Reading a nanobody's interface with a nucleotidyltransferase family protein, edit by edit

The target is a nucleotidyltransferase family protein from Catalimonadaceae, and the chain shown may be only one domain of it. Enzymes of this broad class transfer nucleotide groups from one molecule to another.

Target sequence: MSAPEQNAIIILAAGSSSRMGQPKQLLPFEGKTLLQRAAEEALKANTAEVWVVLGCNAEKIRGSAEKLPVKIVINSDWASGMGSSIRTGVHAALKSNASLEGICIMLTDQPYVNAKHLEKLIRTHSSTYKPLIASEYKGILGVPAYFHHTYFSALLQLKADQGARKLILKNQQDVTGIAFPQGITDIDTPEDYHLLKRQHNFT

The site is built mostly from loops. At its centre is a stretch rich in glycine and serine, from Ala14 to Pro23, with Lys24 just beyond. Around it lie Gly55 to Asn57, a patch from Trp78 to Met82, and a more distant group including Asp109, Lys159, Asp161 to Gly163, and Asp188. A binder therefore meets small polar residues, exposed backbone, a few charges and some greasy surface.

The binder is a nanobody, a single antibody domain that makes contact mainly through three loops, CDR1 to CDR3. Residues are numbered sequentially along each chain, not by an antibody scheme.

Starting design: EVQLVESGGGLVQPGGSLRLSCAASGGTIRNYVMGWFRQAPGKEREFVAAIVTWDGETAYADSVKGRFTISADNSKNTAYLQMNSLKPEDTAVYYCAKYRDSFPDDWGQGTLVTVSS

Computed backbone of the complex, before any changes:
Amino acid sequence: MSAPEQNAIIILAAGSSSRMGQPKQLLPFEGKTLLQRAAEEALKANTAEVWVVLGCNAEKIRGSAEKLPVKIVINSDWASGMGSSIRTGVHAALKSNASLEGICIMLTDQPYVNAKHLEKLIRTHSSTYKPLIASEYKGILGVPAYFHHTYFSALLQLKADQGARKLILKNQQDVTGIAFPQGITDIDTPEDYHLLKRQHNFT
Amino acid sequence: EVQLVESGGGLVQPGGSLRLSCAASGGTIRNYVMGWFRQAPGKEREFVAAIVTWDGETAYADSVKGRFTISADNSKNTAYLQMNSLKPEDTAVYYCAKYRDSFPDDWGQGTLVTVSS
């Protein structure tokens, strides 16, 4: 007997973009900001309520997402580390819907993450009943990753300087990896961003 | 490779002030976030303050708001923590950090601050 599917996707966009020198959430890519692209892909996954966690530069960044049907929460503690942003997002999602089956956590700086991959993460939990479904790229497990509600307490107990990958690596017996080689691409520096633009013009 | 060297720690009475410095070498603080963390004996390392070096946005832990001020001087490649109205619970080793996006990545060796009468 299957329960109604109620999931959330949390987009972590509270980071400072250290090394970029400007808010990377707002970098243009194919007519949209990186945040808009991530939010639109999460919305297309069509199985989840979408949350955006803002922090550093929140007022500057808010306008990029406010016209989309996403929910925004502000983490004023963003500088303490990624774990505070995860806790903020998980708390907000659970306050809005205490009956969530699971939560998928993703970033804005992996430009190739798409709705098809997000759907596969969520569906793999439904078909295998494994409580952690992680992306696998270049021999590592990471985000985007789906966390069944049995892991919500662990997410809420993350130390401020810990990310979701901490739980994935600590609990590998509960993890199913989904191959996603494009997940290795992330945008941290201006050089990364320029390379991304070139790779999309290979015709 | 960046190296971060903290200085300015020492023994101070409750109510006193200290200014910590974090000098960076082998890399710039320009276009980065710089932060201060502290670790008291028997406790985990905790966030104190951070500054976005290109636009001056700051963040502070609740326990230090109004007492501590973070600043950066890009021309001297140095971040500072001005600590006023010090309390015994501020006793800790203070670490400077240079962030990689959402989290601190490069760390200094630390400087001890002791607040004691």

Every structure and every shift in binding described here is computed by a model that scores predicted interfaces; none of it is measured. Each variant is compared with the working design, meaning the best one so far.

Q: How does combining Asn31Ala with Val52Arg alter the way the binder recognises the target?

A: Predicted recognition worsens, and the starting design remains the working design. In CDR1, the binder's Asn31 shares a backbone hydrogen bond with target Arg19 and rests against Gly21. Val52, in CDR2, has only slight contact with target Cys56 and Trp78. With both edits in place, the model finds no placement it trusts, so there are no new contacts to read. A long, charged arginine may suit the surroundings of Trp78 poorly, but the pair leaves the blame unassigned.

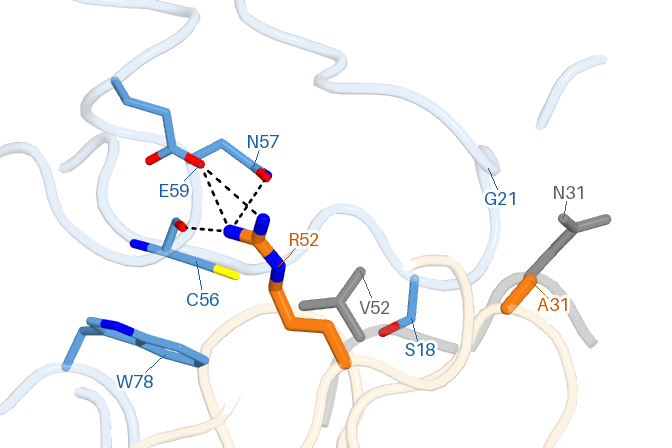
Asn31Ala and Val52Arg, with the old side chains in gray, the new ones in orange, and target residues Ser18, Gly21, Cys56, Asn57, Glu59 and Trp78 in blue. Only one of the repeated predictions is pictured each time, with dashes for its possible hydrogen bonds; only those that persist from model to model count as bonds in the text.

Q: Can Val33Tyr together with Trp54Glu be regarded as beneficial for engagement of the target?

A: No, the pair is predicted to be strongly detrimental, and the working design stays as it was. Val33, in CDR1, touches target Ser16 and Ser18, and its backbone hydrogen-bonds to Ser18. Trp54, in CDR2, lies against Gly21 and Gln22. The edited binder has no reliable predicted placement. Glutamate cannot replace the broad aromatic surface of tryptophan, which may be part of the problem, though the larger residue at 33 could matter too.

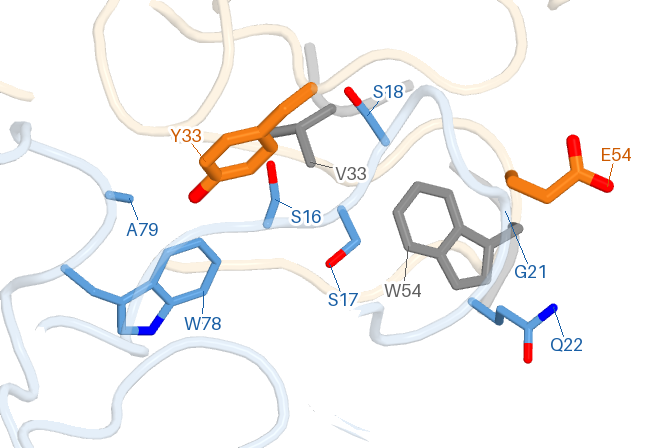
Val33Tyr and Trp54Glu, shown with target residues Ser16, Ser17, Ser18, Gly21, Gln22, Trp78 and Ala79.

Q: Can I order Trp54Leu plus Arg100Glu without worrying about losing binding?

A: No, predicted binding drops sharply, and the working design is kept. Trp54 again gives up its place against target Gly21 and Gln22. Arg100, in CDR3, packs on target Arg19 despite the matching charge and forms a salt bridge with Asp188. The model again cannot settle on a placement. Glutamate reverses the charge that pairs with Asp188, a plausible source of trouble, but the two edits are not separated.

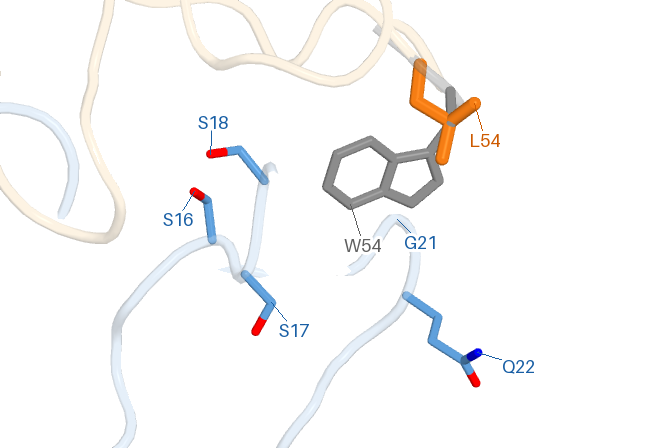
Trp54Leu, shown with target residues Ser16, Ser17, Ser18, Gly21 and Gln22.

Q: Does Asp55Asn give this binder better affinity for the target than the working design has?

A: Yes, better affinity is predicted, and this variant becomes the working design. Asp55, in CDR2, forms a salt bridge with target Lys60. Asn55 gives that up and hydrogen-bonds to target Asn57 instead. Elsewhere, the binder's unedited Phe103 now packs on target Met82, Asp161 and Gln162. A neutral amide is probably a better match for Asn57, another amide, than a charged acid is.

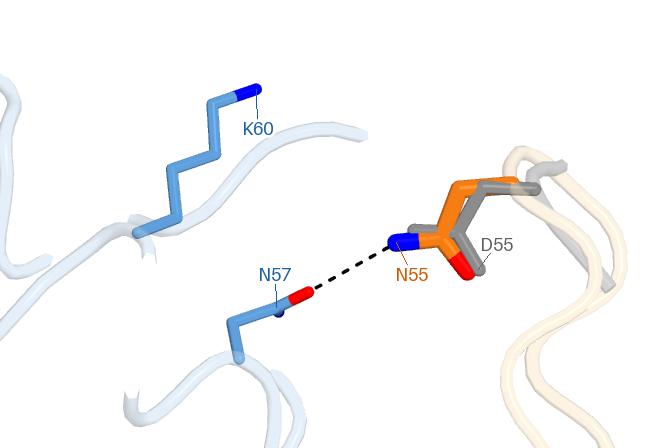
Asp55Asn, shown with target residues Asn57 and Lys60.

Q: How do Trp54Tyr and Phe103Leu, made together, alter the way the binder recognises the target?

A: Predicted recognition worsens, so Asp55Asn alone is still the working design. Tyr54 keeps contact with target Gly21 and Gln22, reaches Ser18, and adds hydrogen bonds to the backbone of Ser16 and to Asn57. Leu103, in CDR3, holds on to Asp161 but loses Met82 and Gln162. Asn31 also loses its contacts with Arg19 and Gly21, and Val33 no longer packs on Ser16. The smaller, non-aromatic leucine may cost more than the tyrosine gains, but this pair cannot prove it.

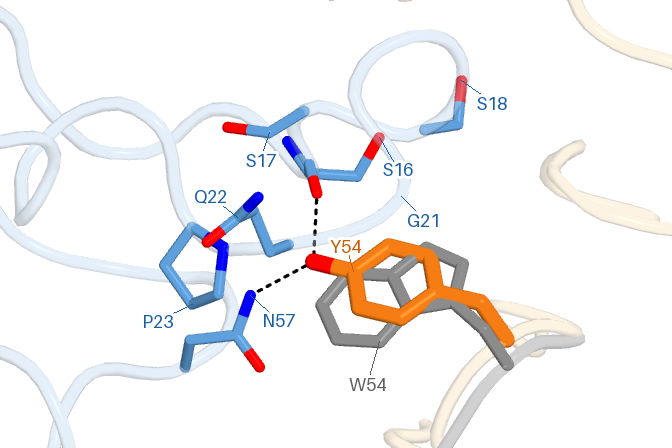
Trp54Tyr, shown with target residues Ser16, Ser17, Ser18, Gly21, Gln22, Pro23 and Asn57.

Q: Can Val33Ala with Trp54Tyr be regarded as beneficial for engagement of the target?

A: Yes, the pair is predicted to be greatly beneficial, and it is carried forward. Ala33 drops the side-chain packing on target Ser16 and Ser18 but keeps the backbone hydrogen bond to Ser18. Tyr54 still covers Gly21 and Gln22 while hydrogen-bonding to the backbone of Ser16 and to Asn57. The binder's Ser102 also gains contact with Met82. Tyrosine combines an aromatic face with a polar hydroxyl, which likely suits this mixed surface, although the benefit belongs to the pair.

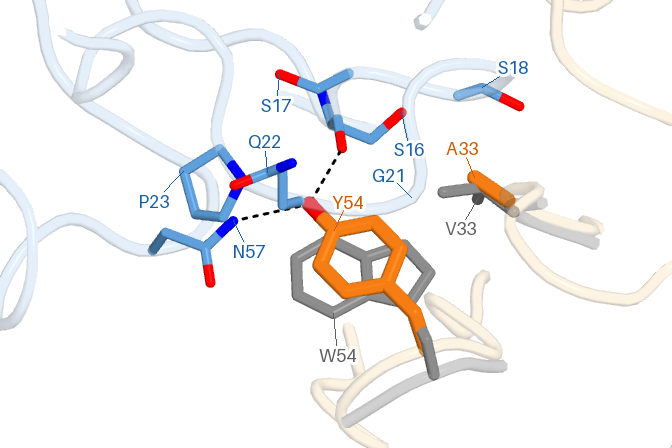
Val33Ala and Trp54Tyr, shown with target residues Ser16, Ser17, Ser18, Gly21, Gln22, Pro23 and Asn57.

Q: Can I order Glu57Trp without worrying about losing binding?

A: No, predicted binding falls steeply, and the working design is unchanged. Glu57, in CDR2, packs on target Cys56 and hydrogen-bonds to the backbone of Asn57. Trp57 keeps the Cys56 contact and adds Trp78, but the hydrogen bond disappears. The extra greasy contact apparently does not make up for that lost polar one.

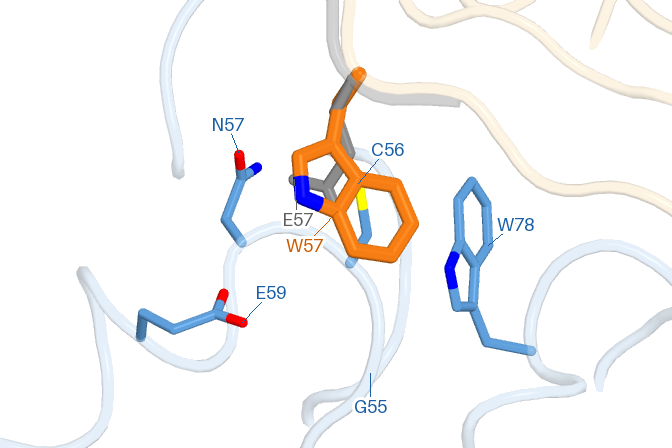
Glu57Trp, shown with target residues Gly55, Cys56, Asn57, Glu59 and Trp78.

Q: Does Tyr32Asp give this binder better affinity for the target than the working design has?

A: Yes, better affinity is predicted, and the edit joins the working design. Tyr32, in CDR1, packs on target Ser18 and Arg19. Asp32 replaces that packing with hydrogen bonds to Ser18 and to the backbone of Arg19. Nearby, Asn31 gains a backbone hydrogen bond with Gly21, while Asp101 gains one with Ser16 and settles against Gly15. A compact, negatively charged side chain plausibly suits a polar spot beside an arginine.

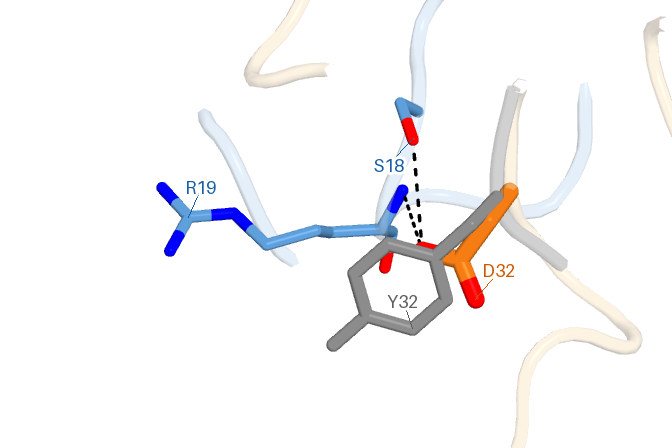
Tyr32Asp, shown with target residues Ser18 and Arg19.

Q: How does Ala33Thr alter the way the binder recognises the target?

A: Predicted recognition worsens, and Ala33 stays in the working design. Thr33 gains a hydrogen bond to target Ser16 and keeps the backbone one to Ser18. However, Asn31 loses its backbone bond with Gly21, and Asp101 loses its contact with Gly15 and a backbone bond with Ser16. The added bulk may disturb these neighbours, at a greater cost than the new bond repays.

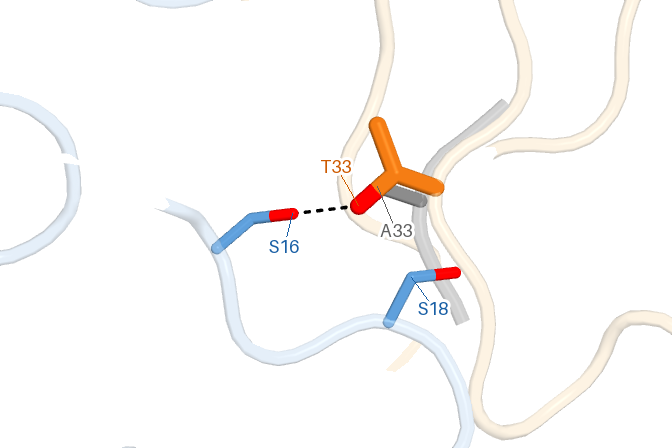
Ala33Thr, shown with target residues Ser16 and Ser18.

Q: Can Asn31Gln be regarded as beneficial for engagement of the target?

A: No, it is predicted to be inconsequential, and the working design keeps Asn31. Both residues make backbone hydrogen bonds with target Arg19 and Gly21, and both pack on Gly21. Since the hydrogen bonds come from the binder's backbone, a slightly longer side chain with the same amide group would be expected to change little.

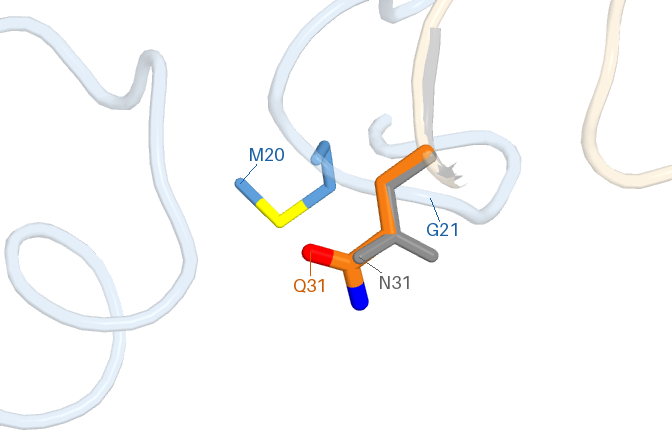
Asn31Gln, shown with target residues Met20 and Gly21.

Q: Can I order Ser102Gly without worrying about losing binding?

A: No, predicted binding likely drops, and Ser102 is retained. In CDR3, Ser102 shares a backbone hydrogen bond with target Met82 and packs on it. Gly102 loses both, its backbone bonding to Ser17 instead, and the whole binder shifts. Asn31 trades its contacts with Arg19 and Gly21 for backbone hydrogen bonds to Ser18, and Asp32 gains one to Ser16. Glycine has no side chain to pack and makes a loop more flexible, which may explain the loss.

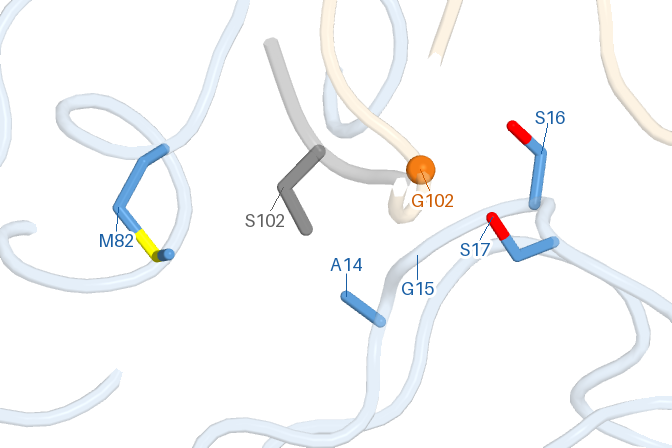
Ser102Gly, shown with target residues Ala14, Gly15, Ser16, Ser17 and Met82.

Q: Does Tyr99Trp give this binder better affinity for the target than the working design has?

A: No, poorer affinity is predicted, and Tyr99 remains. This CDR3 residue hydrogen-bonds through its backbone to target Ser18, and through its side chain to the backbone of Ala79, which it also packs on. Trp99 is predicted to make the same contacts, so they do not explain the result.

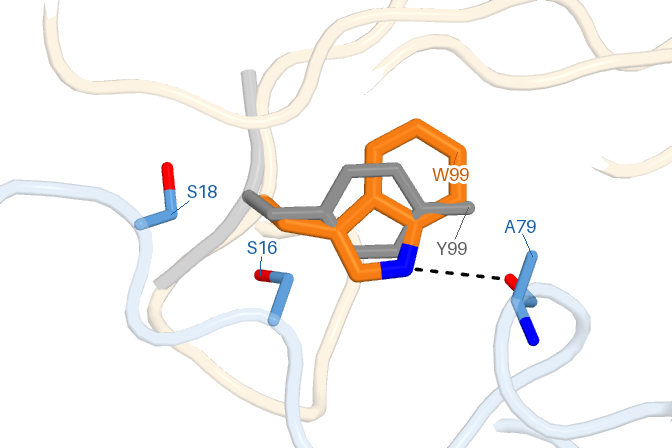
Tyr99Trp, shown with target residues Ser16, Ser18 and Ala79.

Q: How do Ala33Val and Arg100Lys, made together, alter the way the binder recognises the target?

A: Predicted recognition worsens markedly, and neither edit is kept. Val33 regains packing on target Ser16 and Ser18 and keeps its backbone bond to Ser18. Lys100 still packs on Arg19 with the same like charge nearby. Yet Asn31 loses its bond with Gly21, and Asp101 loses Gly15 and a backbone bond with Ser16. Those same losses accompany Ala33Thr, so bulk at 33 is a reasonable suspect, though the lysine may contribute.

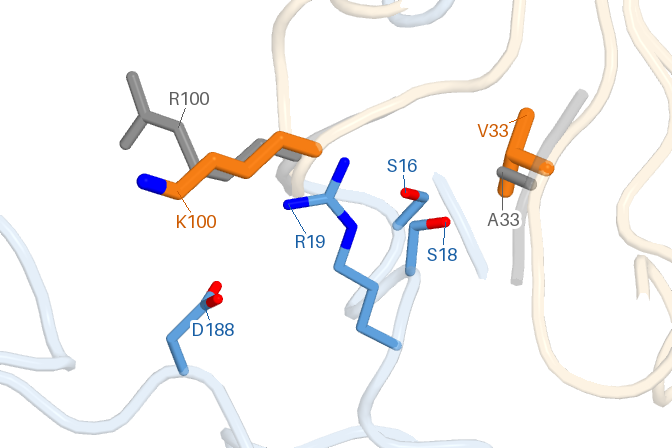
Ala33Val and Arg100Lys, shown with target residues Ser16, Ser18, Arg19 and Asp188.

Q: Can Ala50Ile be regarded as beneficial for engagement of the target?

A: No, it is predicted to be strongly detrimental, and Ala50 stays. At the edge of CDR2, Ala50 has little contact with target Ala79. Ile50 packs on both Trp78 and Ala79, but Val52 and Ala59 lose their own packing on Trp78. The larger side chain seems to crowd out its neighbours.

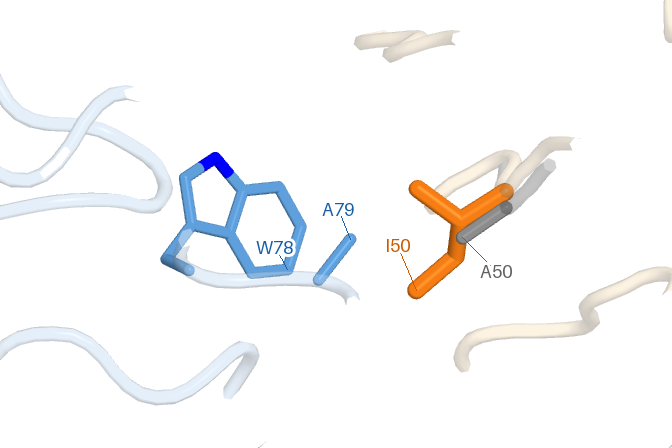
Ala50Ile, shown with target residues Trp78 and Ala79.

Q: Can I order Val52Arg plus Ser102Ala without worrying about losing binding?

A: No, a large drop in binding is predicted, and the working design stands. Val52 packs on target Trp78, while Ser102 bonds to Met82 through its backbone and packs on it. With both edits, the model offers no dependable placement. Arginine brings charge to a greasy contact, a likely difficulty, but the role of the alanine remains unknown.

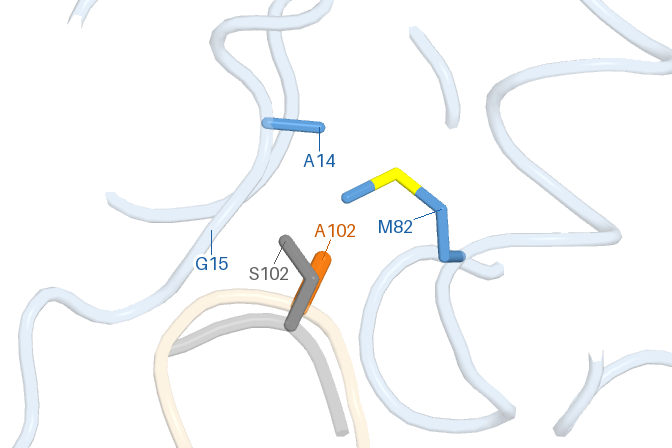
Ser102Ala, shown with target residues Ala14, Gly15 and Met82.

The best design overall therefore carries Tyr32Asp, Val33Ala, Trp54Tyr and Asp55Asn. Its predicted binding is far better than that of the starting design, and the model is confident in its interface.

Final design: EVQLVESGGGLVQPGGSLRLSCAASGGTIRNDAMGWFRQAPGKEREFVAAIVTYNGETAYADSVKGRFTISADNSKNTAYLQMNSLKPEDTAVYYCAKYRDSFPDDWGQGTLVTVSS

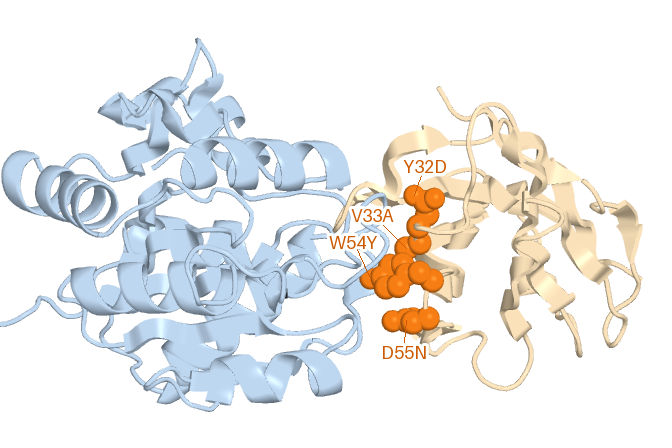
The whole final complex, with the target in pale blue, the binder in pale orange, and the side chains that differ from the start as orange spheres.

What does this target want from a binder? Around the glycine and serine loop, the predictions favor compact or polar side chains that let the backbone come close. Asp32 does well beside Ser18 and Arg19. Position 33 favors alanine: threonine alone is worse, and valine and tyrosine appear only in losing pairs. Position 31 accepts asparagine or glutamine, since its backbone does the bonding.

In CDR2, tyrosine at 54 looks the best choice, combining aromatic contact with hydrogen bonding, although it was only tried alongside other edits. Asn55 and Glu57 supply polar contacts to Asn57, and tryptophan at 57 should be avoided. Near Trp78, keep Ala50 small and Val52 greasy; arginine at 52 appears in two losing pairs.

In CDR3, the predictions favor Tyr99 over tryptophan and Ser102 over glycine. Phe103 offers broad packing near Met82, and leucine there looks weaker, with the doubt that comes from a paired edit. Arg100 is best left alone, as both replacements came in losing pairs. The broader warning is that added bulk or extra contacts do not guarantee better predicted binding when neighbouring contacts are lost.